# Fitting an antibody to cobalt-precorrin 5A hydrolase

How does an antibody hold a surface where a helix, a strand and their adjoining loops mix greasy side chains with polar groups? Covering the greasy parts is favorable, but any polar group buried along with them needs a partner to replace the water it loses. This site on cobalt-precorrin 5A hydrolase from Acetobacter poses that problem. All structures and binding effects described here are computed, and none has been measured.

Target sequence: MIFLGLGWNSRATLAQAQACIARALAYHSGKELSALAVPAFRHATNLPLQVANCLGIRIVWVELAAMQQMNAHCQTVSARSMQHTGVASVSEACALVAAGPQGKLIVPRCSMNGVTCAVAEGDI

Starting antibody Fv: VH: QVQLQQSGPRLVRPSQTLSLTCAISGDSVTNTGASWSWIRQSPSRGLEWLGRTVYSVLWKNDYAVSVKSRITVNPDTSRNQFTLQLNSVTPEDTALYYCARMVGLDGGSVPVFDYWGQGTLVTVSS VL: QSALTQPASVSGSPGQSITISCTGTSSDVRRYEYVSWYQQHPDKAPKVLLYETSKRASGVSSRFSGSKSGNTASLTISGLQAEDQADYHCSSFLGPKRYVFGGGTKLTVL

Numbering runs sequentially along each chain rather than following an antibody scheme. In the starting design, which is our first lead, the heavy-chain loops CDR-H1 and CDR-H2 meet the target's helices around Gln18 and Asn53. CDR-H3 lies along the target strand carrying Ile59 and Trp61, while light-chain Phe93 rests on target Gly56, Ile57 and Arg58.

1. Light-chain Arg30, in CDR-L1, only grazes target Met1. Is changing Arg30 to Ile bad news for binding? Yes, predicted binding suffers badly. The mutant has no reliable placement on the target, so its contacts cannot be read. Arginine's reach or charge may matter near target Asp123, but its faint starting contact does not explain so large a loss.

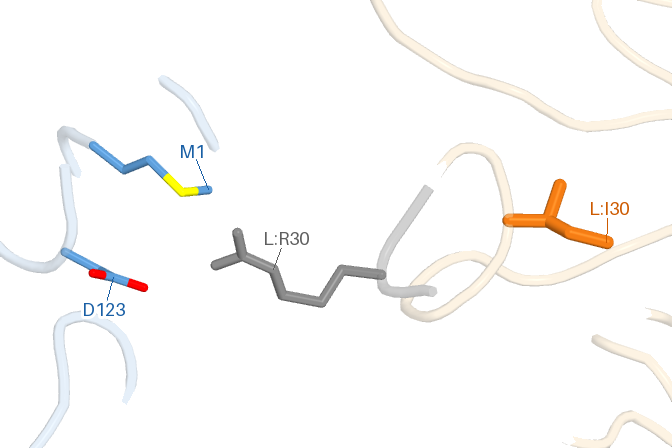
Light-chain Arg30 to Ile, overlaid on the lead's pose, with the old side chain gray, the new one orange, and target Met1 and Asp123 blue. Here and below, any dashes link polar atoms that lie close in one sampled model; the discussion ignores those that don't recur across predictions.

2. Light-chain Ser54, in CDR-L2, has no lasting contact with the target. If the Ser54 to Asn mutant were made, would it lose its grip? No, its grip is expected to stay about the same. Asparagine finds no partner either, and one small polar residue probably serves as well as another here. The current lead keeps serine.

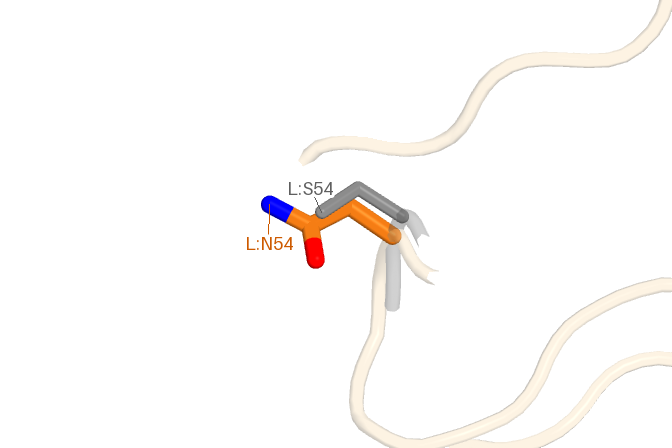
Light-chain Ser54 to Asn, with no target residue near enough to draw.

3. Heavy-chain Ser109, in CDR-H3, pairs backbone to backbone with target Ile59 and also hydrogen-bonds to that backbone through its hydroxyl. Is Ser109 to Val likely to be harmful? Yes, it is predicted to be very harmful, and no trustworthy complex emerges. Valine has no hydroxyl, so it probably leaves a target backbone group unsatisfied and may crowd the pairing.

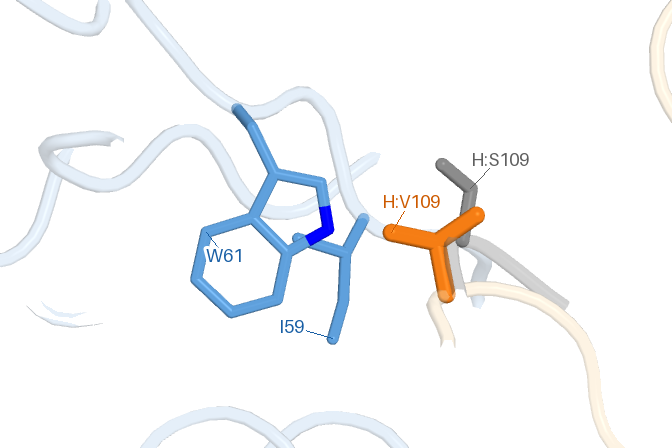
Heavy-chain Ser109 to Val, overlaid on the lead's pose beside target Ile59 and Trp61.

4. Heavy-chain Val54, in CDR-H2, brushes target Asn53 and Cys54. Would you regret ordering Val54 to Tyr? Probably, since computed binding gets far worse and the antibody's position becomes uncertain. Valine's compact, branched shape may help seat this loop against the helix in a way a large ring cannot.

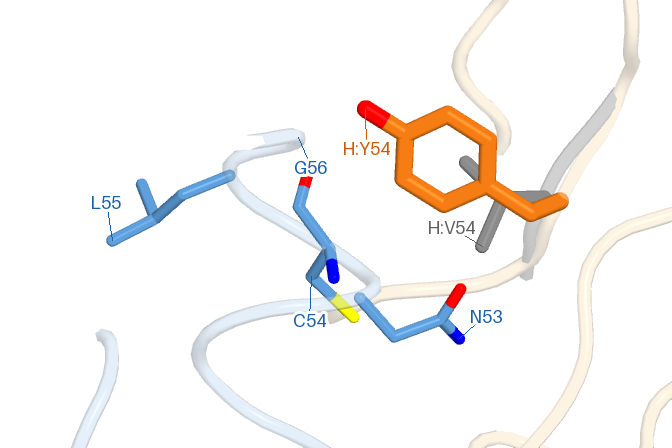
Heavy-chain Val54 to Tyr, overlaid on the lead's pose beside target Asn53, Cys54, Leu55 and Gly56.

5. Heavy-chain Gly107, in CDR-H3, lightly touches target Trp61. Is the Gly107 to Phe mutant worse at binding than the current lead? Yes, it is modelled as far worse, with no dependable bound arrangement. Glycine permits backbone turns that other residues resist, so the loop may need that freedom, or may lack room for a ring.

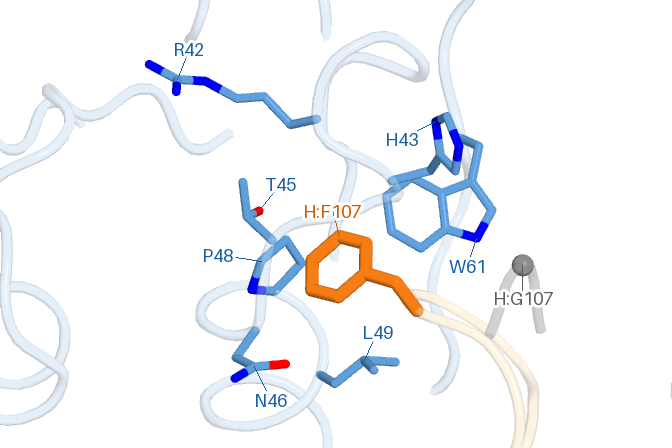
Heavy-chain Gly107 to Phe, overlaid on the lead's pose among target residues including His43, Leu49 and Trp61.

6. Light-chain Pro96, in CDR-L3, rests against target Gly56. Does Pro96 to Lys spell trouble? No, predicted binding hardly changes. Lysine makes no steady contact with the target, which suggests that the touch on Gly56 is worth little. With nothing gained, proline stays in the current lead.

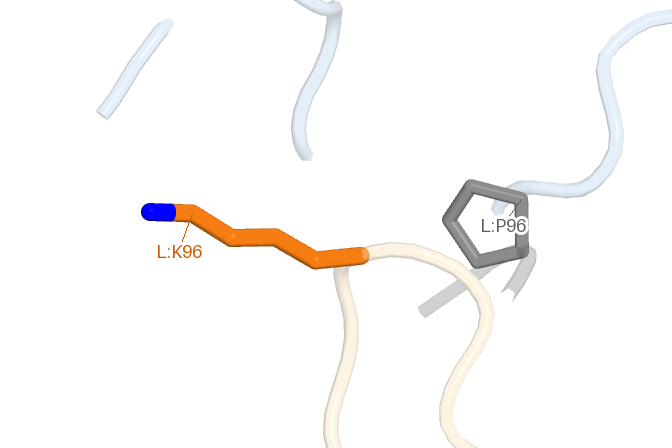
Light-chain Pro96 to Lys, with the lead overlaid on the mutant's pose and no target residue near enough to draw.

7. Return to light-chain Arg30 and its glancing contact with target Met1. Would Arg30 to Asp loosen the antibody's hold? Yes, the modelled hold loosens greatly, and no clear interface remains to inspect. Aspartate could be repelled by target Asp123. Since uncharged isoleucine also fares badly, however, losing the long, positive side chain is the likelier shared cause.

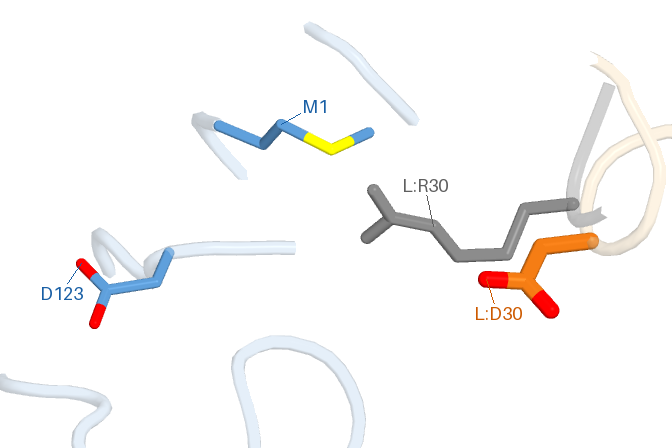
Light-chain Arg30 to Asp, shown with target Met1 and Asp123.

8. Heavy-chain Val54 sits just within reach of target Asn53 and Cys54. Is Val54 to Leu likely to hurt? Yes, the predicted harm to binding is large, and the mutant cannot be placed with confidence. Leucine stays greasy but is longer and branches farther from the backbone, so hydrophobicity alone seems insufficient here.

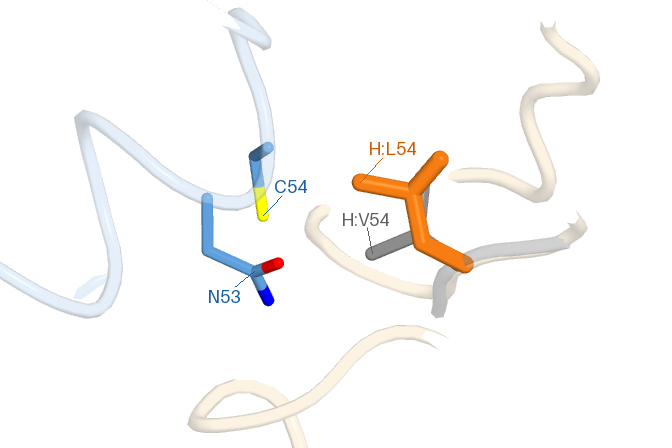
Heavy-chain Val54 to Leu, overlaid on the lead's pose beside target Asn53 and Cys54.

9. Light-chain Pro96 still lies against target Gly56. Is Pro96 to Gly an order you would regret? Probably, as computed binding gets worse. Glycine only skims target Glu32 and Leu33. Elsewhere, heavy-chain Ser109 gains packing on target Ile59 and a hydrogen bond to Trp61, so the contacts do not account for the decline. Because lysine is tolerated, the cost may come from glycine making the loop too flexible.

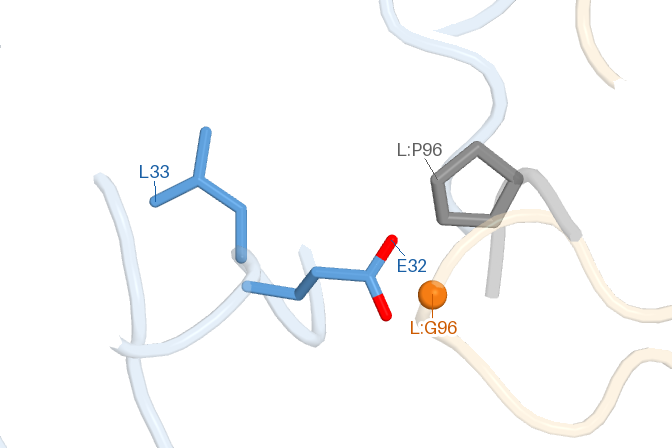
Light-chain Pro96 to Gly, with the lead overlaid on the mutant's pose near target Glu32 and Leu33.

10. Heavy-chain Ser56, in CDR-H2, hydrogen-bonds to target Gln18 and nestles against Cys54. Does the Ser56 to Ile mutant bind less well than the current lead? Yes, far less well in the prediction, which settles on no convincing complex. Isoleucine's side chain cannot supply the hydrogen bond, and it is probably too bulky for this spot.

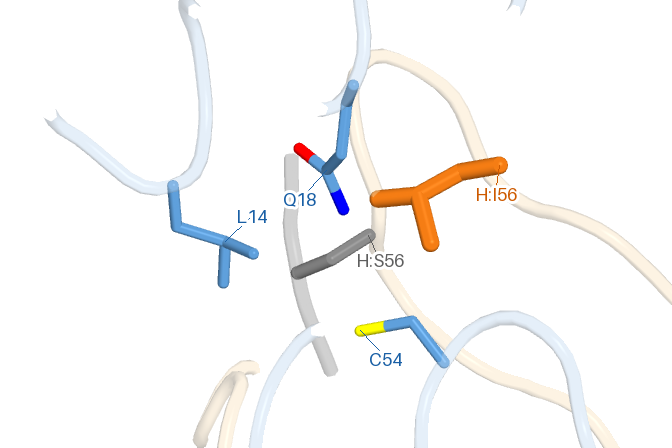
Heavy-chain Ser56 to Ile, shown with target Leu14, Gln18 and Cys54.

11. Heavy-chain Thr32, in CDR-H1, leans on target Leu14, hydrogen-bonds to Gln50 and uses its backbone to bond with Asn53. Is Thr32 to Leu bad news? No, it is neutral news for predicted binding. Leucine keeps the Leu14 and Asn53 contacts and packs against Gln50 instead of bonding to it. Heavy-chain Ser56 loses its packing on target Cys54, while light-chain Arg30 gains a hydrogen bond to the backbone of target Ala98 but nears the like charge of target Arg58. Gains and losses appear to cancel, and threonine stays.

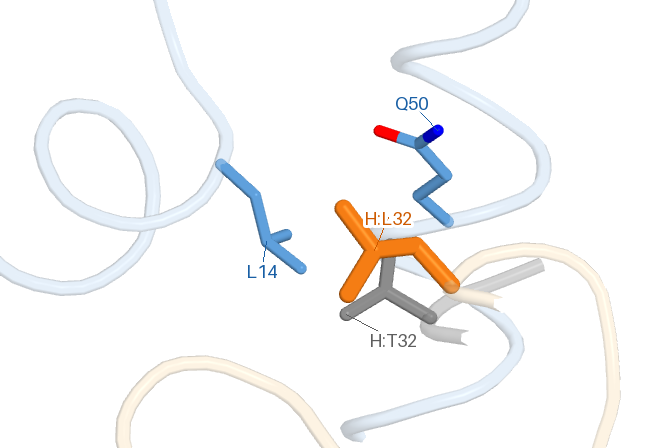
Heavy-chain Thr32 to Leu, shown with target Leu14 and Gln50.

12. Consider heavy-chain Val54 again, in faint contact with target Asn53 and Cys54. If the Val54 to Ser mutant were made, would its grip slip? Yes, it is expected to slip severely, and the bound geometry is left unresolved. With larger residues and now a smaller, polar one all faring badly, the position seems to need both valine's shape and its nonpolar surface.

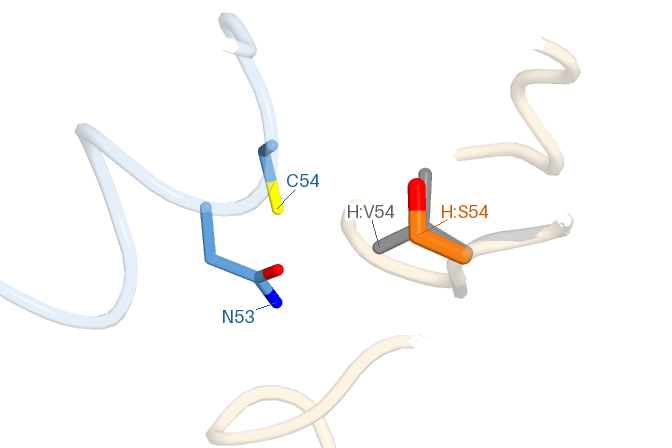
Heavy-chain Val54 to Ser, overlaid on the lead's pose beside target Asn53 and Cys54.

13. Heavy-chain Gly108, in CDR-H3, hydrogen-bonds through its backbone to target Trp61. Is Gly108 to Tyr likely to damage binding? Yes, the computed damage is large, with no credible docking. Tyrosine has the same backbone groups, but its bulk and narrower range of backbone angles probably keep the loop from presenting them to the strand.

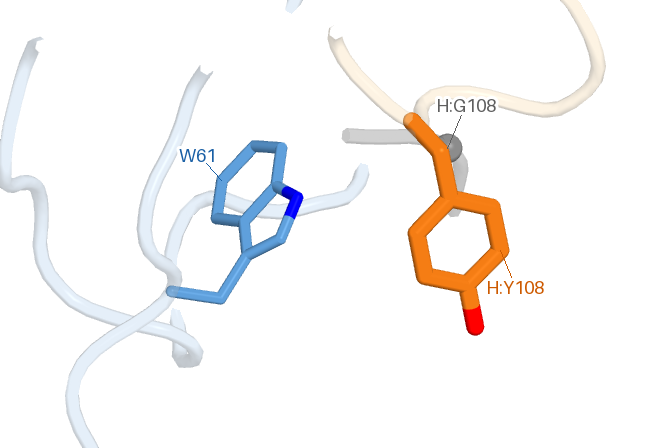
Heavy-chain Gly108 to Tyr, shown with target Trp61.

14. Heavy-chain Asp106, in CDR-H3, makes only marginal contact with target His43. Would you be sorry to have ordered Asp106 to Arg? No, it improves predicted binding, and this mutant becomes the current lead. Arginine lies against target Ala44 and hydrogen-bonds to its backbone and to Asn46. The backbone of heavy-chain Gly107 gains a bond to target Trp61, while light-chain Pro96 leaves target Gly56. The longer side chain likely helps by reaching a target loop and donating hydrogen bonds that aspartate cannot.

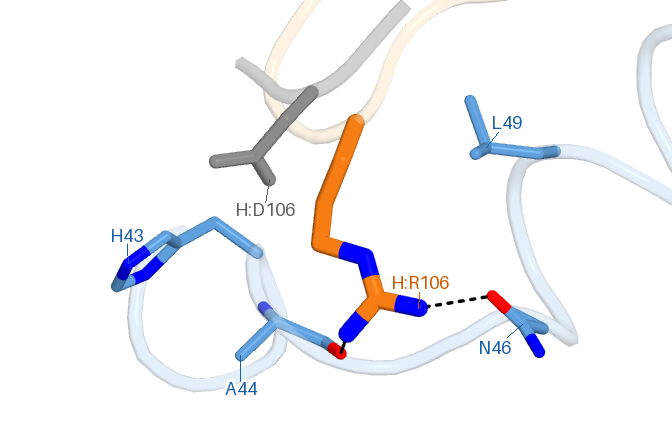
Heavy-chain Asp106 to Arg, shown with target His43, Ala44, Asn46 and Leu49.

15. In the lead that now carries Arg106, heavy-chain Gly104 of CDR-H3 scarcely reaches target Leu49. Is the Gly104 to Phe mutant a worse binder than the current lead? No, it is predicted to be better, and the substitution is kept. The ring settles on target Leu49, Ala52, Asn53 and Ile59, between helix and strand. Heavy-chain Arg106 loses its bond to target Asn46, and heavy-chain Gly107 its bond to target Trp61. Covering this largely greasy patch apparently outweighs those losses.

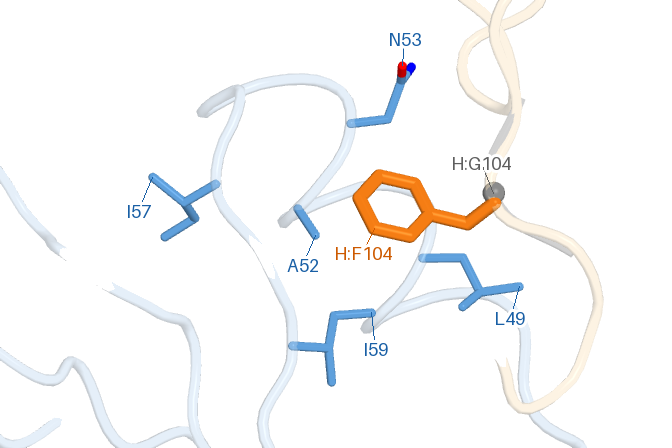
Heavy-chain Gly104 to Phe, shown with target Leu49, Ala52, Asn53, Ile57 and Ile59.

The best design overall combines heavy-chain Asp106 to Arg with heavy-chain Gly104 to Phe. It is predicted to bind far better than the start, and its interface is modelled with confidence.

Final sequence: VH: QVQLQQSGPRLVRPSQTLSLTCAISGDSVTNTGASWSWIRQSPSRGLEWLGRTVYSVLWKNDYAVSVKSRITVNPDTSRNQFTLQLNSVTPEDTALYYCARMVFLRGGSVPVFDYWGQGTLVTVSS VL: QSALTQPASVSGSPGQSITISCTGTSSDVRRYEYVSWYQQHPDKAPKVLLYETSKRASGVSSRFSGSKSGNTASLTISGLQAEDQADYHCSSFLGPKRYVFGGGTKLTVL

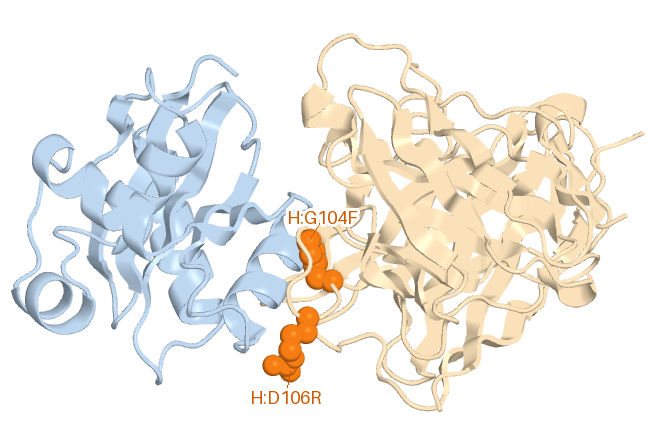
The whole final complex, with the target pale blue, the antibody pale orange, and the substituted heavy-chain Phe104 and Arg106 side chains as orange spheres.

What, then, does this target want? In heavy-chain CDR-H3, the predictions favor a hydrophobic ring at 104 to cover target Leu49 and Ile59, and a long side chain such as arginine at 106 to reach target Ala44. Along the target strand they favor glycines at 107 and 108 and serine at 109, so whether a glycine can take a ring depends on where it sits.

Against the helices, the predictions favor heavy-chain Val54 and the small, polar Ser56, while heavy-chain position 32 accepts threonine or leucine. Light-chain Arg30, which ends up bonded to the backbone of target Ile124, is best kept. Heavy-chain Ala34, Arg52, Val57 and Lys60 and light-chain Phe93 also form the final interface, though no mutant tests them. The predictions advise against bulk at heavy-chain 56 and 107 through 109, against reshaping heavy-chain 54, and against glycine at light-chain 96. They also warn that a faint contact does not make a residue free to change.